Redesigning a minibinder against an IPT/TIG domain-containing protein

The target was an IPT/TIG domain-containing protein from a marine sediment metagenome.

Target sequence: MAYTEITVQSPTIAGVIPTNAAATLSDGNRFINTGREFVMITNNGTVNPVVVTIPTPQTINNLTIQDPTVSVAKDGIIKIIGPFPPSIYNNPVGGTDENEVYVEYDQATDVLISVFRV

Starting binder: DDRERLTATLDLSGEPLPEVSLPDDVEVRAVRLDDDDVLVLVRVGDDPAFIPVNLWKDRSAVDAEVKTADGELEVEVEVDGDTVTVTIYRN

Predicted structure:
């Protein structure tokens, strides 16, 4: 089990250069989520889109929530994904990687991730 | 626009998870989360899982594409006070 943690950045009026990390396939990436975060995915690959999956480990009133998937096209396309309500996206309190959100990929060649909080 | 358009109106002032069933196998629910964000849940056909569409509390509208087993839907959500209007377009 290996979700590599992404440090959450906060924008400022001076601007922030994104700290991009490589997307990982061991299991994915993770970040601490308060409900005010969004994810930036960059696909610098030249062959395939990347399909990003955001697991929804929790339920609302016993309703099962489908894990959203997002396709990010090749050749430098960037998508911004969010927000992530903690009540459905956060890993459960008391468990592994509590209060974090997992980000998963079907392939990660030349795929970058950064995470921001507003 | 020749896409099928389905519209649901939900009232968040009463029930904690109002539900509308649309005529052609689409179920829509909505809930106001603890921080006043609005969550819309959409279920299509026989798939038991709900697709989530989120709005932050200060937003009045969002337009999202969501994937289903039968293809993509476009979901527009508009919020005015406790009234949530969900419009779904499908091919």
């Amino acid at each position: 089990m290996a979700y590599t943690e992404i440090t959450v950045q906060s924008p400022t009026i001076a601007g922030v250069i994104p700290t991009n990390a490589a997307a990982t396939l061991s299991d994915g990436n993770r970040f601490i989520n308060t409900g005010r975060e969004f994810v930036m995915i960059t696909n610098n690959g030249t062959v395939n889109p990347v399909v990003v999956t955001i697991p929804t480990p929790q339920t609302i009133n016993n309703l099962t929530i489908q894990d959203p998937t997002v396709s990010v096209a090749k050749d430098g396309i960037i998508k911004i994904i969010g927000p992530f309500p903690p009540s459905i996206y956060n890993n459960p309190v008391g468990g592994t990687d509590e209060n974090e959100v997992y980000v998963e990929y079907d392939q990660a060649t030349d795929v970058l991730i950064s995470v921001f909080r507003v | 626009d020749d896409r099928e358009r389905l519209t649901a109106t939900l009232d968040l002032s009463g029930e904690p998870l109002p539900e509308v069933s649309l005529p052609d196998d689409v179920e829509v629910r909505a809930v106001r989360l603890d921080d006043d964000d609005v969550l819309v849940l959409v279920r299509v056909g026989d798939d038991p899982a709900f697709i989530p569409v989120n709005l932050w509390k200060d937003r009045s509208a969002v337009d999202a594409e969501v994937k289903t087993a039968d293809g993509e839907l476009e979901v527009e959500v508009e919020v005015d006070g406790d009234t949530v209007t969900v419009t779904i377009y499908r091919n």

All structures and binding changes described here were predicted by computer, and none was measured in the lab.

The first round changed the binder's L to K at position 17, P to F at 48 and N to D at 54, which seemed to diminish predicted affinity sharply. L17 had rested against the target's N61 and L63, P48 had grazed its T64, and N54 had lain on its P85. The variant had no reliable placement, so the loss could not be traced to one replacement.

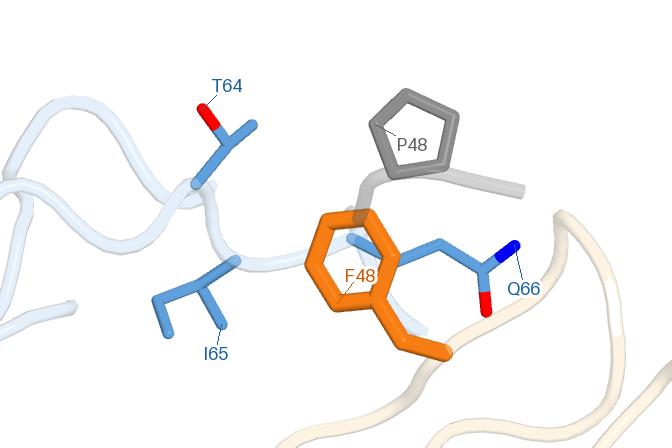
P to F at binder position 48, overlaid on the template's pose near target T64, I65 and Q66, with the old side chain gray, the new one orange and target residues blue. Throughout, dashed lines are the polar contacts of just the one model drawn; the description keeps to bonds found in a majority of the models.

For L to F at position 17 with I to P at 51, computed binding was far lower. No dependable complex formed. I51 had met the target's Q66 from the binder's fourth strand, and proline, lacking an amide hydrogen, may have disrupted that strand.

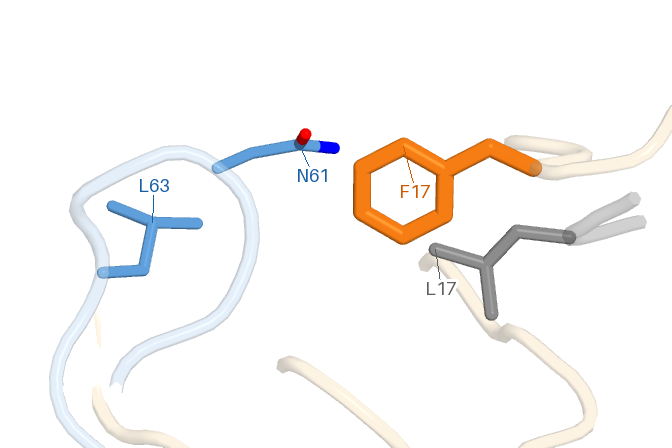
L to F at binder position 17, beside target N61 and L63.

Given V to Y at position 31, A to G at 49 and K to Y at 67, the next variant was expected to surpass the template, and it took over that role. V31, on the second strand, had made no lasting contact, whereas tyrosine reached the target's I60, N61 and L63 and hydrogen-bonded to N61. Y67, on the fifth strand, settled against the target's T69, which lysine had only brushed. G49 loosened alanine's contact with the target's T64 and Q66. The added aromatic surface plausibly helped, though no replacement was tested alone.

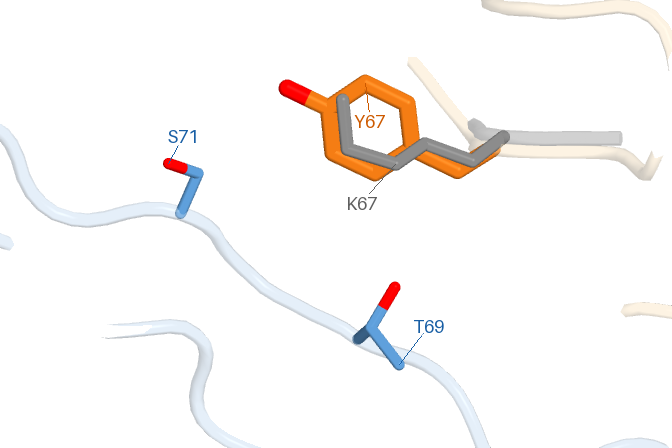
K to Y at binder position 67, beside target T69 and S71.

Bearing Y to V at position 31, L to T at 33 and F to T at 50, the binder was predicted to bind much less strongly. Its position on the target became uncertain. Besides removing the tyrosine, this round put small polar residues where L33 had covered the target's P85 and F50 its L63, probably sacrificing too much hydrophobic surface.

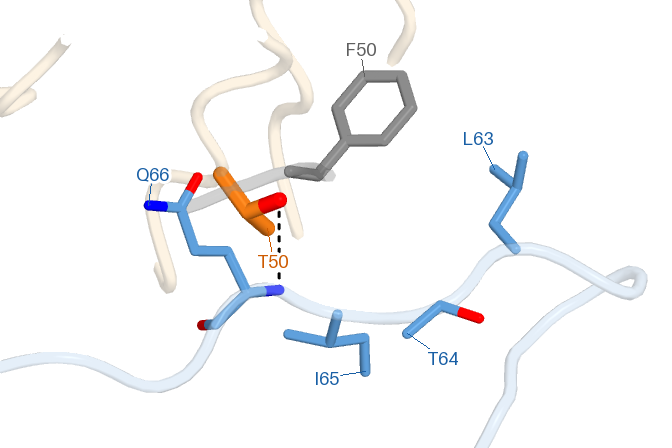
F to T at binder position 50, beside target L63, T64, I65 and Q66.

Modelled affinity following F to L at position 50 turned out far higher, and this became the template. Phenylalanine in this loop had leaned on the target's L63 and made backbone hydrogen bonds with T64 and Q66. Leucine kept only the bond to Q66. Elsewhere, the binder's D47 gained a hydrogen bond to that glutamine and its N54 met the target's Y89, while its Y31 and L33 let go of the target's N61 and P85. The smaller side chain may have let the whole binder seat differently.

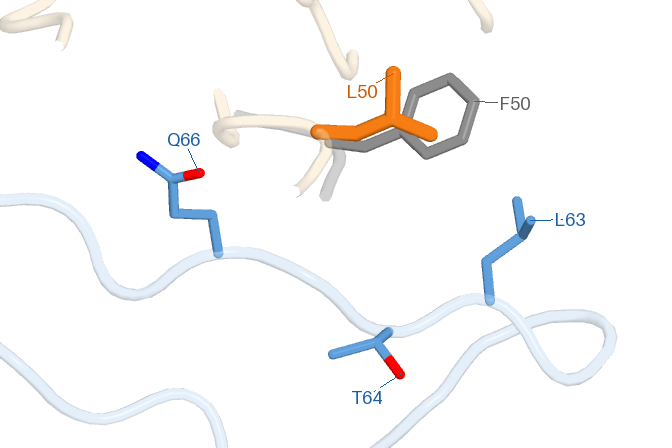
F to L at binder position 50, beside target L63, T64 and Q66.

With G to A at position 49 and L to F at 50, predicted binding went down steeply. These starting residues restored the loop's contacts with the target's L63 and T64, but the binder's D47 and P48 lost hold of the target's Q66, and its N54 of P83. This supported the idea that overall seating mattered more than the loop's local packing.

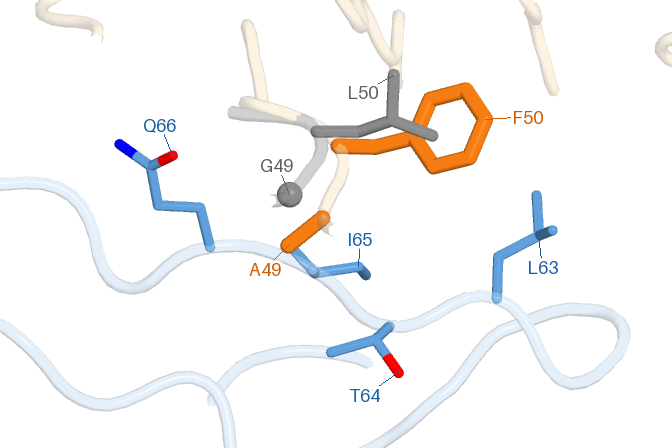
L to F at binder position 50 and G to A at 49, beside target L63, T64, I65 and Q66.

L to Q at position 50 seemed to diminish computed affinity greatly, leaving no trustworthy pose. Leucine's only steady contact had been through its backbone, which glutamine shares, so the contacts did not explain this. A moderately sized hydrophobic side chain may have been needed to shape the loop.

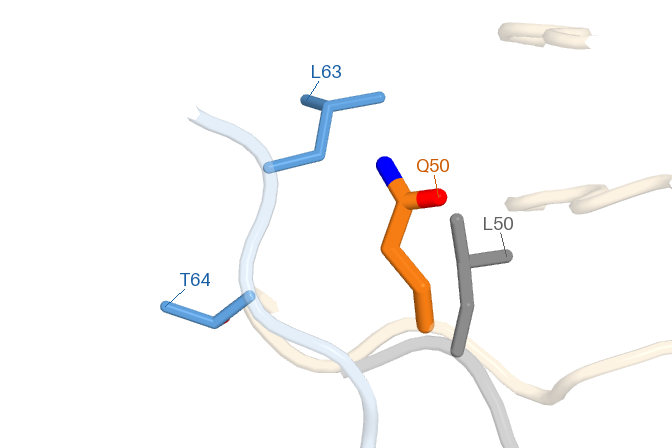
L to Q at binder position 50, beside target L63 and T64.

For L to M at position 33, D to E at 47 and G to D at 49, modelled binding was much lower. L33 had been marginal in this template, but D47 and the backbone of G49 had both hydrogen-bonded to the target's Q66. Lengthening one and giving the other a charged side chain could have upset that arrangement, although no clear pose remained to show it.

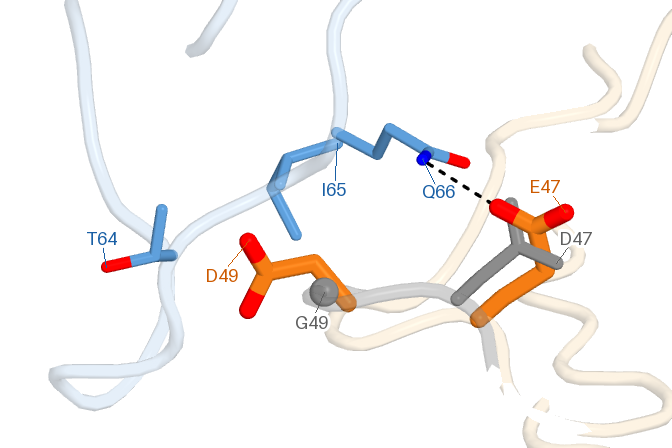
G to D at binder position 49 and D to E at 47, beside target T64, I65 and Q66.

Given L to I at position 39 and P to W at 52, the variant was expected to fall far short of the template. It did not dock convincingly. Both strand residues had faced hydrophobic parts of the target, L39 at I60 and I88, and P52 at I65 and P68. Tryptophan was perhaps too bulky for the space proline had filled.

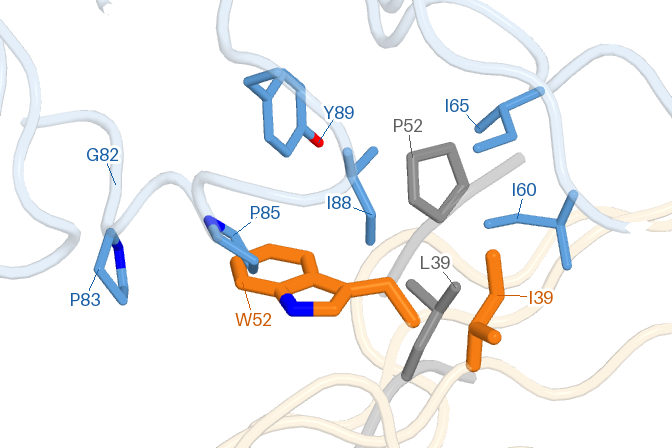
P to W at binder position 52 and L to I at 39, among target I60, I65, P83, P85, I88 and Y89.

Bearing G to L at position 49 and Y to W at 67, the binder was predicted to bind far more weakly, with no settled orientation. In the template, Y67 had lain over the target's T69 and V70 and hydrogen-bonded to its K79. Tryptophan lacks tyrosine's hydroxyl, and leucine may have crowded the glycine's close approach to the target's Q66.

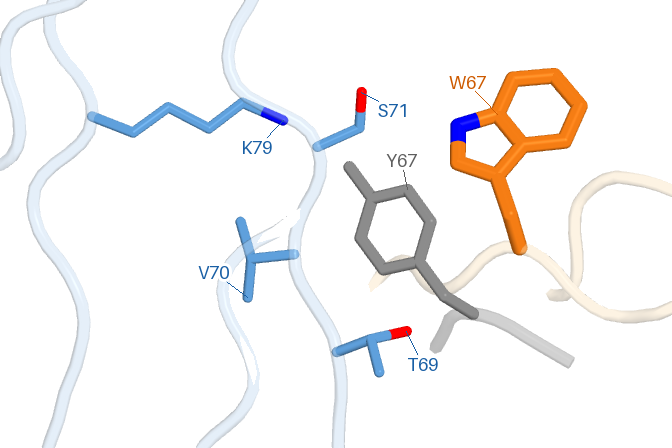
Y to W at binder position 67, overlaid on the template's pose near target T69, V70, S71 and K79.

Computed affinity following N to Q at position 54 and E to Q at 65 turned out much lower. Like asparagine, Q54 hydrogen-bonded from its loop to the target's P83 backbone and Y89, but it no longer packed against P83. The binder's Q65 lost the glutamate's faint touch on the target's K79, along with its negative charge. These small contact changes hardly accounted for the size of the drop.

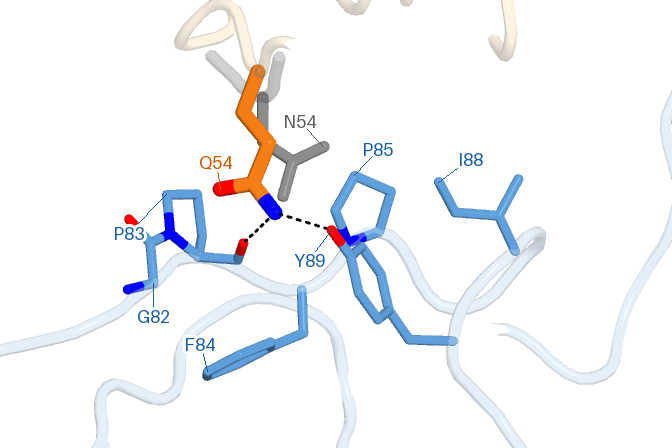
N to Q at binder position 54, beside target G82, P83, F84, P85, I88 and Y89.

With N to P at position 54, predicted binding went down. Proline still sat against the target's P83 and P85, but lost the hydrogen bonds and the contact with Y89, and the binder's L50 shifted toward the target's L63 and T64. Together with the glutamine variant, this suggested that the site suited an amide of asparagine's length.

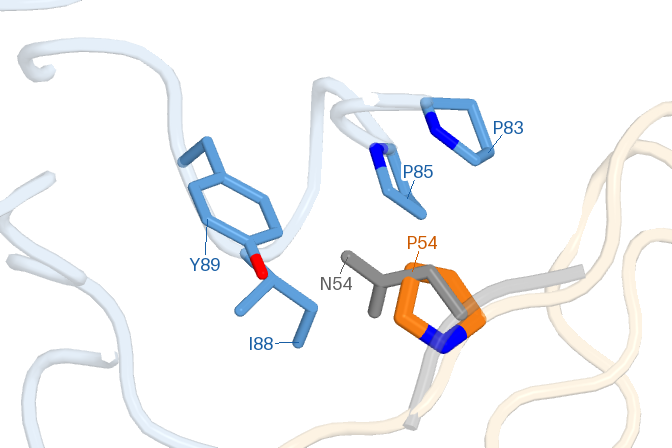
N to P at binder position 54, beside target P83, P85, I88 and Y89.

L to A at position 50, L to I at 55 and Y to L at 67 seemed to diminish modelled affinity severely. No credible complex emerged. L55 had only skimmed the target's P83, so likelier causes were the shrunken side chain at binder position 50 or the loss of tyrosine's reach and hydrogen bond.

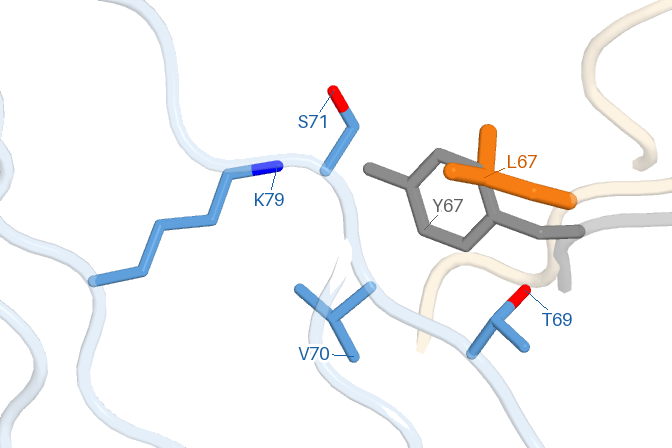
Y to L at binder position 67, overlaid on the template's pose near target T69, V70, S71 and K79.

For P to T at position 48 with W to Q at 56, computed binding was far lower, and the placement was unreliable. P48 had pressed on the target's Q66, while W56 had spread from its loop across the target's R36, E37, F38, G82 and P83. Glutamine could hardly cover so broad a patch, though losing the proline may also have mattered.

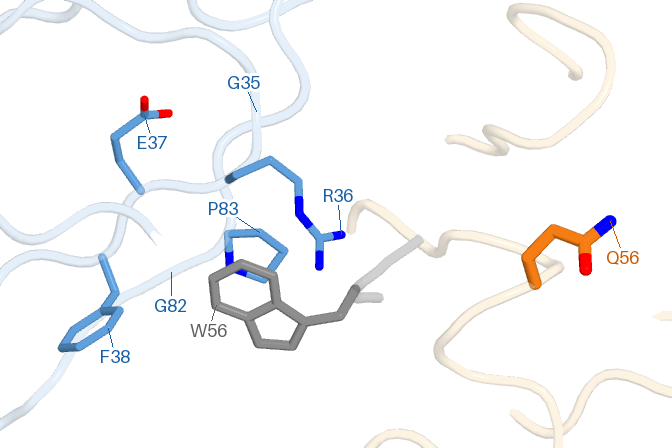
W to Q at binder position 56, overlaid on the template's pose near target G35, R36, E37, F38, G82 and P83.

Given I to L at position 51 and Y to R at 67, the variant was expected to surpass the template, and both replacements were carried forward. L51 met the target's Q66 as isoleucine had. R67 kept the contacts with the target's T69 and V70, extended to its V51, and hydrogen-bonded to T69 instead of K79. Arginine's long stem and polar tip seemed suited to this mixed surface, but the leucine may have contributed too.

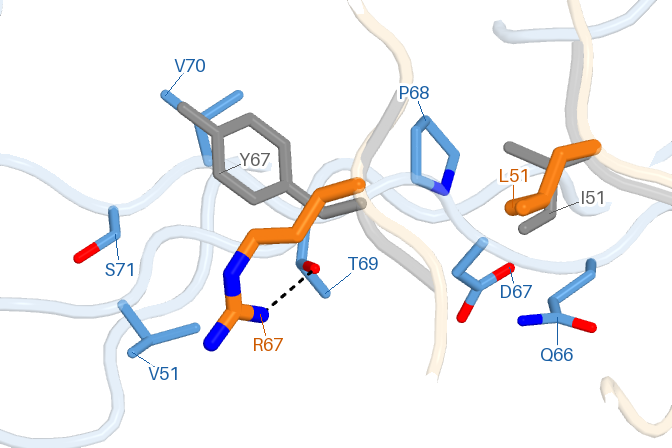
Y to R at binder position 67 and I to L at 51, beside target V51, Q66, P68, T69 and V70.

Bearing P to L at position 48, the binder was predicted to bind much less strongly and had no well-defined pose. Proline had lain against the target's Q66. Since leucine could also offer a nonpolar surface, the ring's restraint on the loop was probably what mattered, consistent with the earlier variants carrying phenylalanine or threonine here.

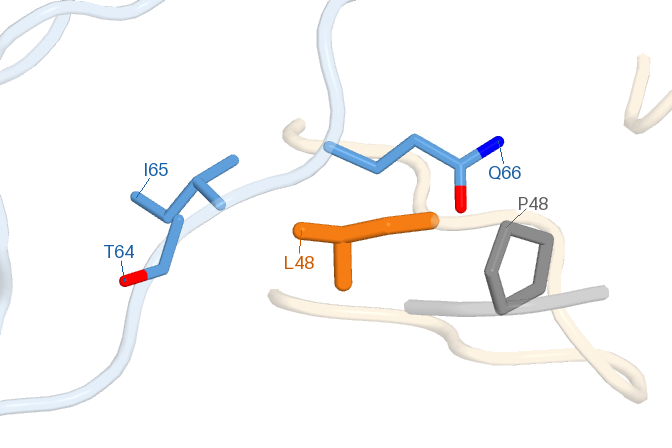
P to L at binder position 48, overlaid on the template's pose near target T64, I65 and Q66.

Modelled affinity following Y to W at position 31 and L to K at both 50 and 51 turned out far lower. No secure pose was found. The lysines put adjacent charges into the segment bound to the target's Q66, while tryptophan enlarged the ring facing its I60, N61 and L63. Either could have been responsible.

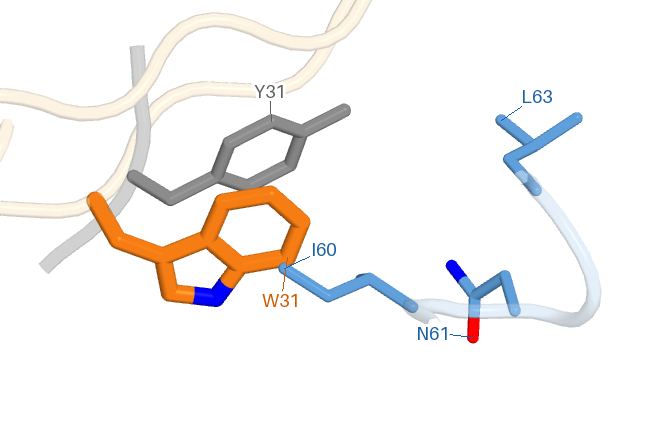
Y to W at binder position 31, beside target I60, N61 and L63.

The best design was the one from round 15, carrying Y31, G49, L50, L51 and R67. It had a confidently modelled interface and was predicted to bind far better than the starting binder.

Final binder: DDRERLTATLDLSGEPLPEVSLPDDVEVRAYRLDDDDVLVLVRVGDDPGLLPVNLWKDRSAVDAEVRTADGELEVEVEVDGDTVTVTIYRN

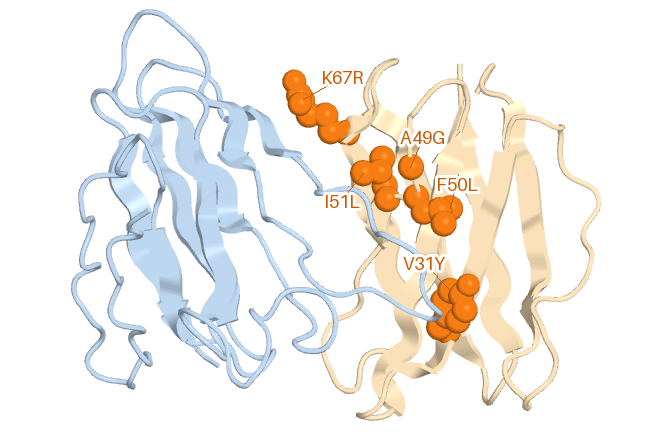
The final complex, with the target pale blue, the binder pale orange and side chains that differ from the start as orange spheres.

The predictions favored a binder that wrapped the target's Q66 with P48, G49, L50 and L51, using backbone hydrogen bonds from the middle two. Single replacements gave the firmest lessons: proline over leucine at binder position 48, leucine over phenylalanine or glutamine at 50, and asparagine over proline at 54, where a short amide bonded to the target's P83 and Y89.

With less certainty, the predictions favored tyrosine at binder position 31 against the target's I60, N61 and L63, a broad aromatic at 56 against its F38 and P83, and a long hydrogen-bonding side chain at 67 against its T69 and V70. Between these, the binder's nonpolar L33, L39, L41 and P52 covered the target's I60, I88, I65 and P68. The changes to avoid appeared to be added bulk or charge at binder positions 49 to 52, loss of the proline at 48, and small polar replacements for the large interface side chains.